# Designing a Minibinder Against Leucine-Responsive Regulatory Protein

How can a small helical protein grip a surface where oily and aromatic side chains lie among lysines and acids? It must cover the nonpolar groups without stranding the charges beside them. That is the problem posed by this site on the leucine-responsive regulatory protein from Alphaproteobacteria. All structures and changes in binding here come from computer predictions, and none has been measured.

The target sequence: MPVKEVANKVGLSTTPCWSRIQKLQELGIIKKKTAVLDPEKLGFTNRVFIFIKTNQHKKEWADLFKKYILKQKQVIGLYRISGTYDYLINVLAKDINDFDKFYQNLIENIEIFDVSSSFVMEVMKENTEIPIGDEL

The starting binder, 74 residues long: RNFTEEELAEIEEIRARYRILYKQLLAELGITSEEAREALEEEIFEQMFEEVHAQFGLDEEEFIVVLLRILANQ

Co-folded model of the target and the binder:
Amino acid sequence: MPVKEVANKVGLSTTPCWSRIQKLQELGIIKKKTAVLDPEKLGFTNRVFIFIKTNQHKKEWADLFKKYILKQKQVIGLYRISGTYDYLINVLAKDINDFDKFYQNLIENIEIFDVSSSFVMEVMKENTEIPIGDEL
Amino acid sequence: RNFTEEELAEIEEIRARYRILYKQLLAELGITSEEAREALEEEIFEQMFEEVHAQFGLDEEEFIVVLLRILANQ
């Protein structure tokens, strides 16, 4: 059954749905590479790692959590990790107040069981050659 | 942001309709690759968001937060 026929059965508009599915197919063909920038030259002098423990283990929650975090402009990495915590978020902030606004917004909008934030005091090594894209 | 029980119930009902659509599309299209399944999930999410935005005026971030709260309370 074509996608349009399924959308009609559940009472959805077929024209916008079909157009958006077609647009997704076009975007799936086009892949984008991003240049690596020096955060300090753009005013981001604070690197923070946020470790998150959650009681929410359903796939739907995890998918929505990912969508929320990835919409935050200051997030440069999101990882699902093993061990005591479930997720690691790599955040860039202009100053302490900027980070606090991000943090307060995070805990206000996401039910988190435990959170631990660690400011990077010194970058001792970074920019090791790696394959394109994050592996985690 | 505060939602009434009625608003949350309406959003949950919309979510339920789109879950039915998603399952029907998976079966009908014979999707077996993870990339195709993820693309379908994204389209279903966008359609659901458009309906909720039209009815309640939520932006996408607010919509995600509402869904996260609904799931946390189950």

The binder has three helices. Helix 3 lies against the target's W61, L64, F65 and Y68, helix 2 faces the target's K59, D63 and K67, and helix 1 reaches the target's E60 and a nonpolar patch near its N-terminus. Each step modifies the current lead, the best design so far.

## 1. N2->P/E61->D

What happens with a proline near the binder's N-terminus and a shorter acid in helix 3? The binder's N2, in a loop, has no lasting target contact, while its E61 rests against the target's Y68.

Predicted affinity decreases, so the starting design remains the current lead. The binder shifts, and D61 trades the target's Y68 for a salt bridge with K71. The binder's L29 also leaves the target's V3. The new ion pair may not repay the lost packing, though either change could be responsible.

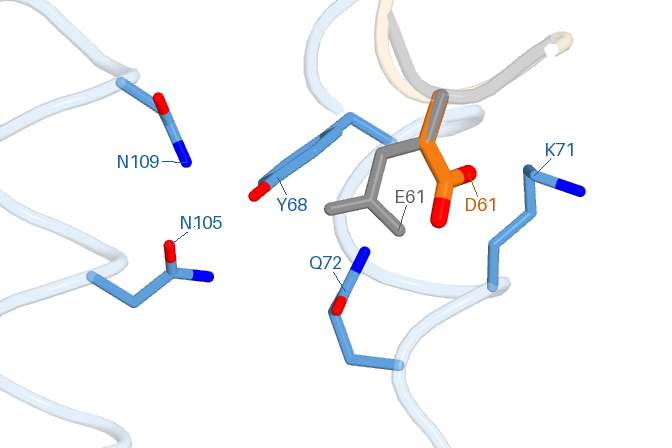
Binder change E61->D near the target's Y68, K71 and Q72, with the old side chain gray, the new one orange and target residues blue. Only one of the repeated predictions is pictured each time, with dashes for its possible hydrogen bonds; a bond that most other predictions lack is treated as absent in the text.

## 2. L68->M

How does methionine compare with leucine in helix 3? The binder's L68 sits against the target's W61, L64 and F65.

The modelled interaction gets stronger, and this variant becomes the current lead. M68 keeps all three partners and adds the target's Y68 and I110, although the binder's A72 loses touch with the target's E111. The longer, unbranched side chain probably fits further into this nonpolar pocket.

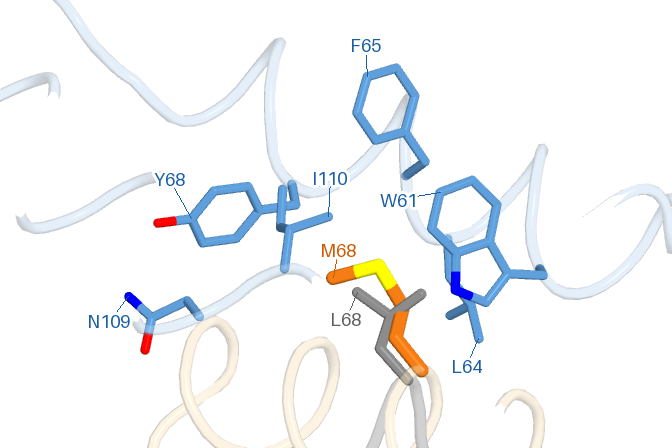
Binder change L68->M among the target's W61, L64, F65, Y68 and I110.

## 3. F45->Q/E61->L

What if one position turns polar and another nonpolar? The binder's F45, in helix 2, lies along the target's K67, and its E61 touches the target's Y68.

Predicted affinity is much lower. Q45 hydrogen-bonds to the target's K67, and L61 contacts Y68 and K71. Meanwhile, the binder's I64 moves from the target's K67 to K71, and M68 loses the target's Y68. Disturbed central packing may explain the drop, but neither change can be singled out.

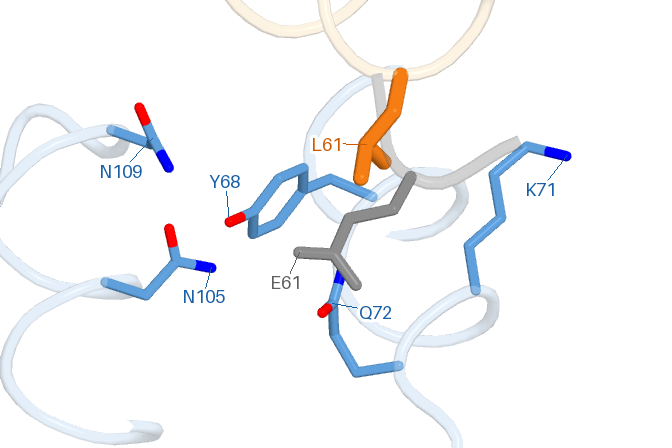
Binder change E61->L beside the target's Y68 and K71.

## 4. E61->D

What does the shorter acid do by itself? In the current lead, the binder's E61 still leans on the target's Y68.

The change is predicted to weaken binding. D61 keeps that contact and forms a salt bridge with the target's K71, which the binder's I64 now touches too. These contacts do not explain the decline. One possibility is that aspartate suits a helix less well than glutamate.

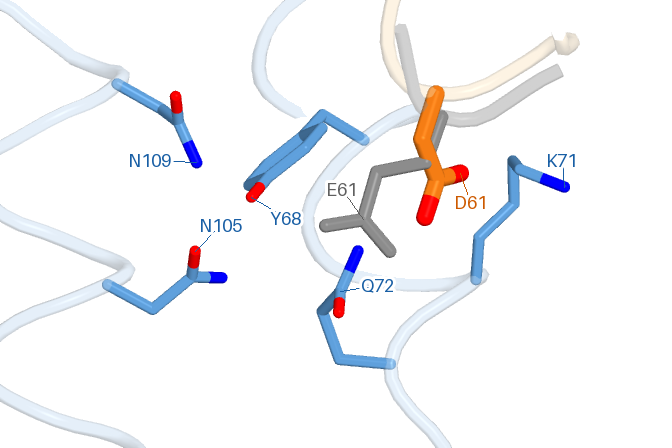
Binder change E61->D with the target's Y68, K71 and Q72.

## 5. F45->W

How does a larger aromatic ring fare in helix 2? The binder's F45 covers part of the target's K67.

Predicted affinity is lower. W45 touches both L64 and K67 of the target, the binder's L25 meets the target's V6, and its E61 hydrogen-bonds to the target's Q72. The contacts look favorable and leave the result unexplained, although the indole may fit less comfortably.

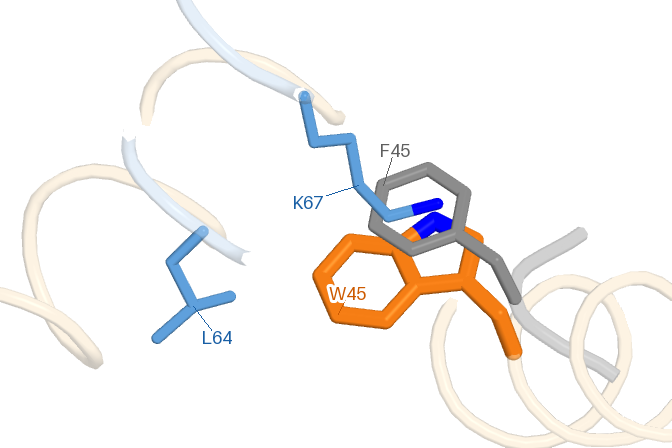
Binder change F45->W next to the target's L64 and K67.

## 6. E28->M/V65->S

What follows from a methionine in helix 1 and a serine in helix 3? The binder's E28 contacts the target's V3, and its V65 nestles against the target's Y68 and N109.

Predicted affinity decreases sharply, and no reliable bound arrangement emerges. Serine would offer less nonpolar surface to the tyrosine ring, a plausible cause, but this pair does not isolate it.

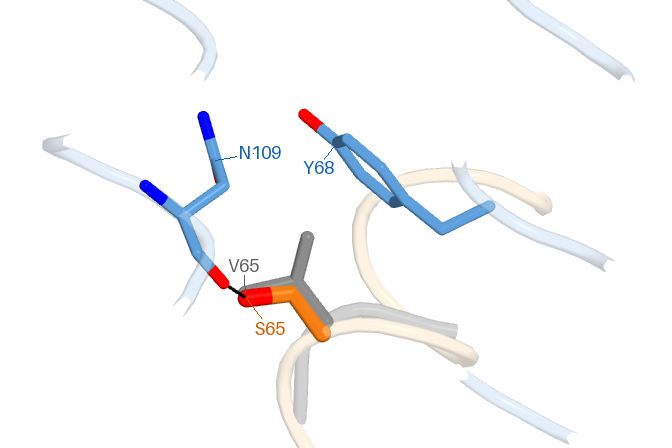
Binder change V65->S near the target's Y68 and N109.

## 7. V65->G

What if this side chain is removed altogether? The binder's V65 packs against the target's Y68 and N109.

The modelled interaction gets far weaker, again without a trustworthy placement. Glycine likely leaves a gap and loosens the helix. Since serine also shrinks this position, the two steps together suggest that valine's nonpolar bulk matters.

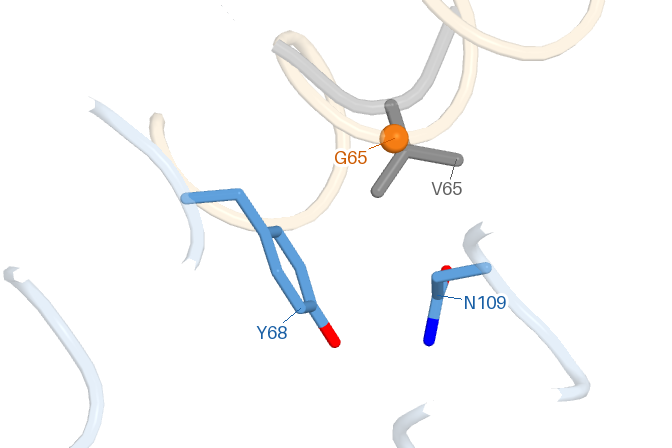
Binder change V65->G beside the target's Y68 and N109.

## 8. E42->A/I64->E

Can an acid move from helix 2 to helix 3? The binder's E42 pairs with the target's K67, and its I64 lies among the target's L64, K67 and Y68.

These changes are predicted to weaken binding greatly, and the binder's position becomes uncertain. Alanine cannot form the salt bridge, and glutamate would bring charge against leucine and tyrosine. Either could contribute.

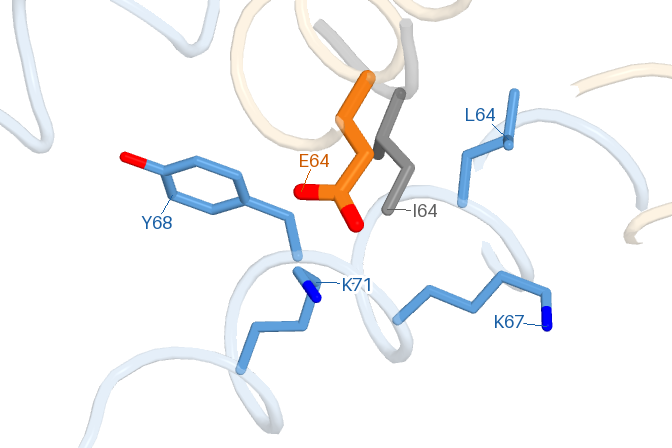
Binder change I64->E near the target's L64, K67 and Y68, with the variant superimposed on the earlier design's pose.

## 9. Q47->I

What does a nonpolar residue do outside the contact surface? The binder's Q47, in helix 2, has no persistent partner on the target.

Predicted affinity decreases. I47 finds no partner either, yet the binder repositions. Any effect is probably indirect, perhaps through the packing of the binder's own helices.

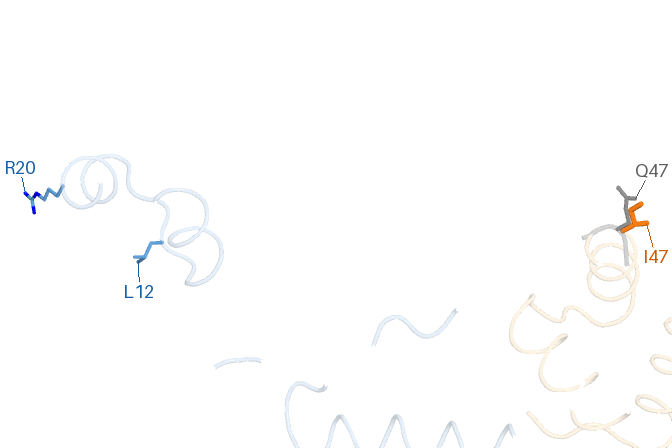
Binder change Q47->I, shown with the target's L12 and R20.

## 10. L71->Y

How does an aromatic residue behave near the end of helix 3? The binder's L71 rests on the target's E60 and W61.

The modelled interaction gets weaker. Y71 retains both partners and reaches the target's L64, but the binder's R15 loses its salt bridge to the target's E60. The bulky ring may crowd that pairing.

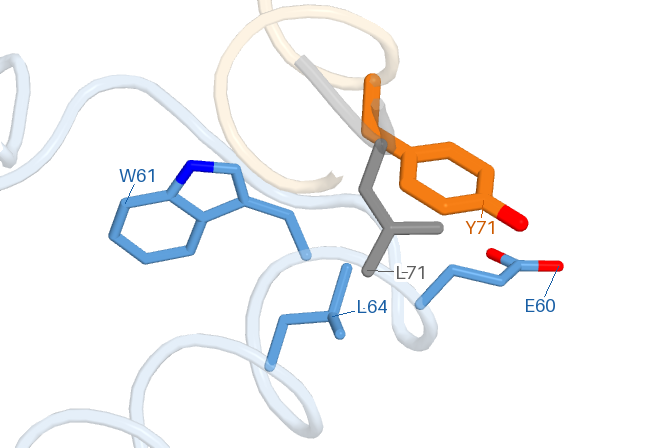
Binder change L71->Y against the target's E60, W61 and L64.

## 11. E42->Q/L67->Y

What comes of neutralizing an acid while enlarging a leucine? The binder's E42 forms a salt bridge with the target's K67, and its L67 touches the target's L64.

Predicted affinity falls steeply. Q42 hydrogen-bonds to the target's K67, while Y67 contacts the target's L64 and hydrogen-bonds to its E60. Despite added packing by the binder's R19 and F45, M68 loses the target's Y68, as in step 3. The tyrosine may nudge helix 3 aside, though the missing charge could also matter.

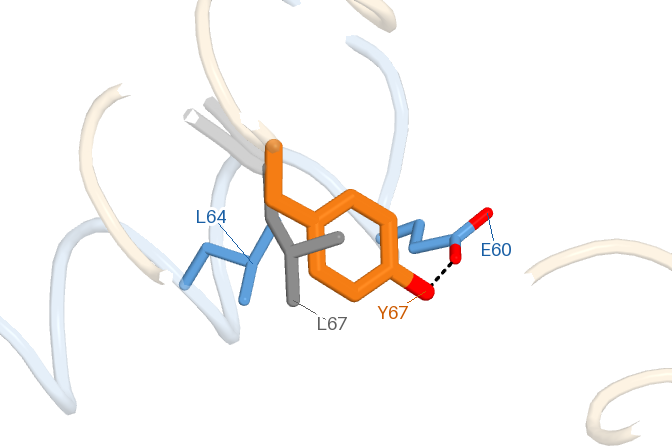
Binder change L67->Y beside the target's E60 and L64.

## 12. E41->D/I64->R

How does the site respond to a shorter acid and a new positive charge? The binder's E41 pairs with the target's K59 and lies near its like-charged D63. The binder's I64 contacts the target's L64, K67 and Y68.

Predicted affinity is far lower, with no dependable docking geometry. Arginine would sit close to the target's lysines and might repel them. With step 8, this suggests that binder position 64 dislikes either charge, although both tests include a second change.

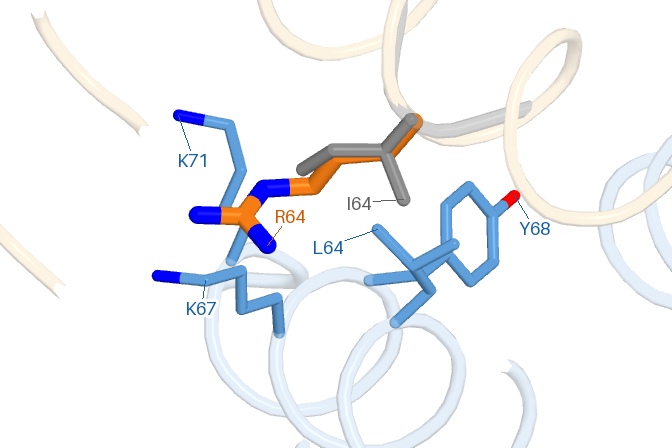
Binder change I64->R near the target's L64, K67, Y68 and K71, with the variant overlaid on the earlier design's pose.

## 13. F45->W/E60->Q

What does tryptophan do alongside a neutralized acid in helix 3? The binder's F45 contacts the target's K67, and the binder's E60 both packs against and pairs with the target's K71.

The pair is predicted to weaken binding. W45 again adds the target's L64, while Q60 touches K71 without a salt bridge. Tryptophan alone already lowers predicted affinity, so the cost of losing the acid is unclear.

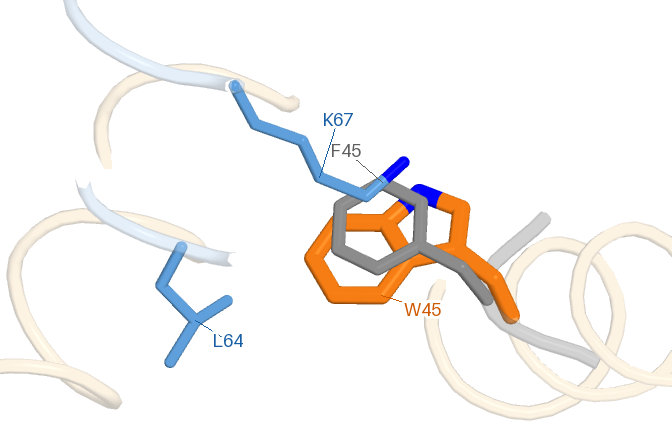
Binder change F45->W with the target's L64 and K67.

## 14. L29->M/E61->S

What about methionine in helix 1 with a small polar residue in helix 3? The binder's L29 has no stable target contact in the current lead, and its E61 meets the target's Y68.

Predicted affinity goes down. M29 gains no partner, and S61 only grazes the target's Y68, K71 and Q72. Serine is probably too short to cover the ring, though methionine may play a part.

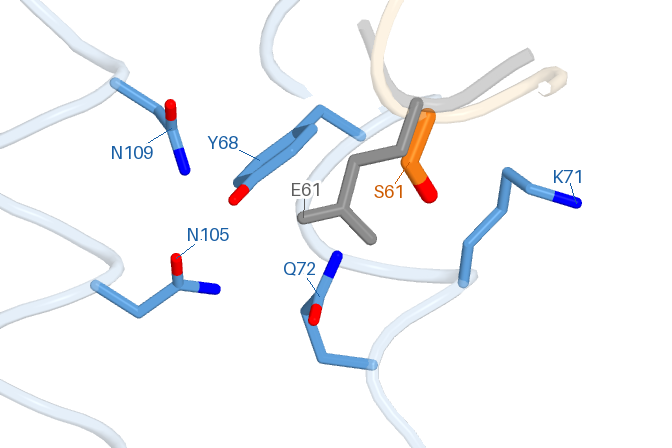
Binder change E61->S near the target's Y68, K71 and Q72.

## 15. K23->D/I44->V

What do a charge reversal in helix 1 and a smaller side chain in helix 2 do? Neither K23 nor I44 of the binder has a regular target contact.

Predicted affinity increases, and this design, still carrying M68, becomes the current lead. Neither new residue engages the target, but the binder settles differently. Its E34 now pairs with the target's K59, its R37 packs against that lysine, and its R19 packs against the target's E60. The salt bridge from binder E42 to target K67 disappears. The benefit seems indirect and cannot be assigned to either change alone.

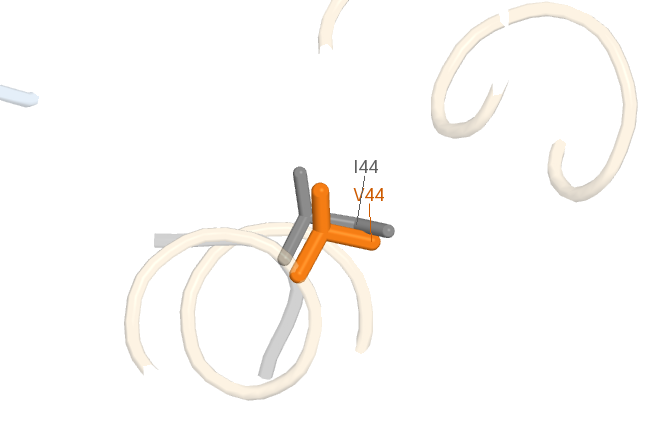
Binder change I44->V, with the old binder superimposed on the new pose and no target residue near enough to draw.

## 16. R37->Q/E43->L

What happens when helix 2 gives up two charges? The binder's R37 pairs with the target's D63 and lies against K59 despite their like charges. Its E43 has no consistent target partner.

The modelled interaction gets weaker. Q37 no longer holds a target contact, while L43 reaches the target's L12. Salt bridges from the binder's E34 and E38 to the target's K59 and K66 vanish too. Arginine may help organize this charged network, though the leucine could also disturb it.

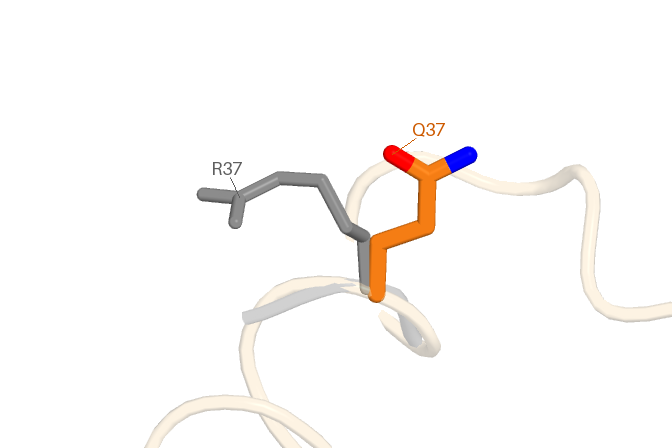
Binder change R37->Q, with the old binder overlaid on the new pose and no target residue within drawing range.

## What this target wants

The best design comes from step 15 and carries K23->D/I44->V/L68->M. Its predicted affinity is much higher than the starting binder's, and its interface is modelled with confidence.

Its sequence: RNFTEEELAEIEEIRARYRILYDQLLAELGITSEEAREALEEEVFEQMFEEVHAQFGLDEEEFIVVLMRILANQ

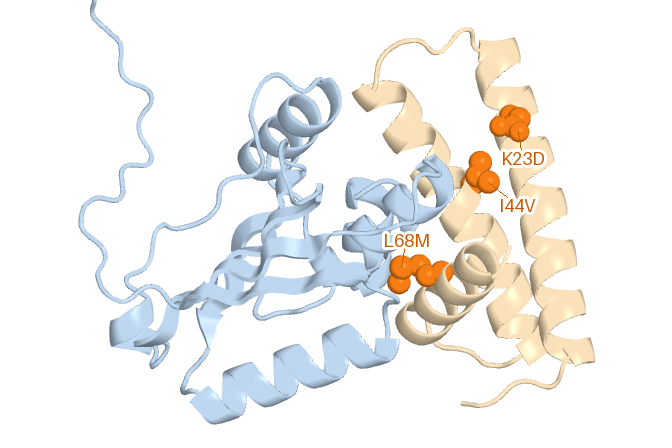
The final complex, with the target pale blue, the binder pale orange and side chains that differ from the start as orange spheres.

The predictions favor a closely fitted nonpolar face on binder helix 3. Methionine at 68 reaches the target's W61, L64, F65, Y68 and I110, and valine at 65 covers the target's Y68 and N109. The binder's I64, L67, L71 and F45 complete the patch, with glutamate preferred over aspartate at binder position 61.

Around this center, the favored design matches charges. Binder R15 and R19 meet the target's E60, and binder R37 meets D63. Binder E34, E38, E41 and E60 pair with the target's K59, K66, K67 and K71, respectively. Few of these pairings are probed, and none alone.

The predictions argue against removing the side chain at binder position 65 or enlarging the residues at 45 and 71. Less certainly, they disfavor charge at 64 and tyrosine at 67. Extra contacts do not guarantee higher predicted affinity, and residues that never touch the target can move it either way.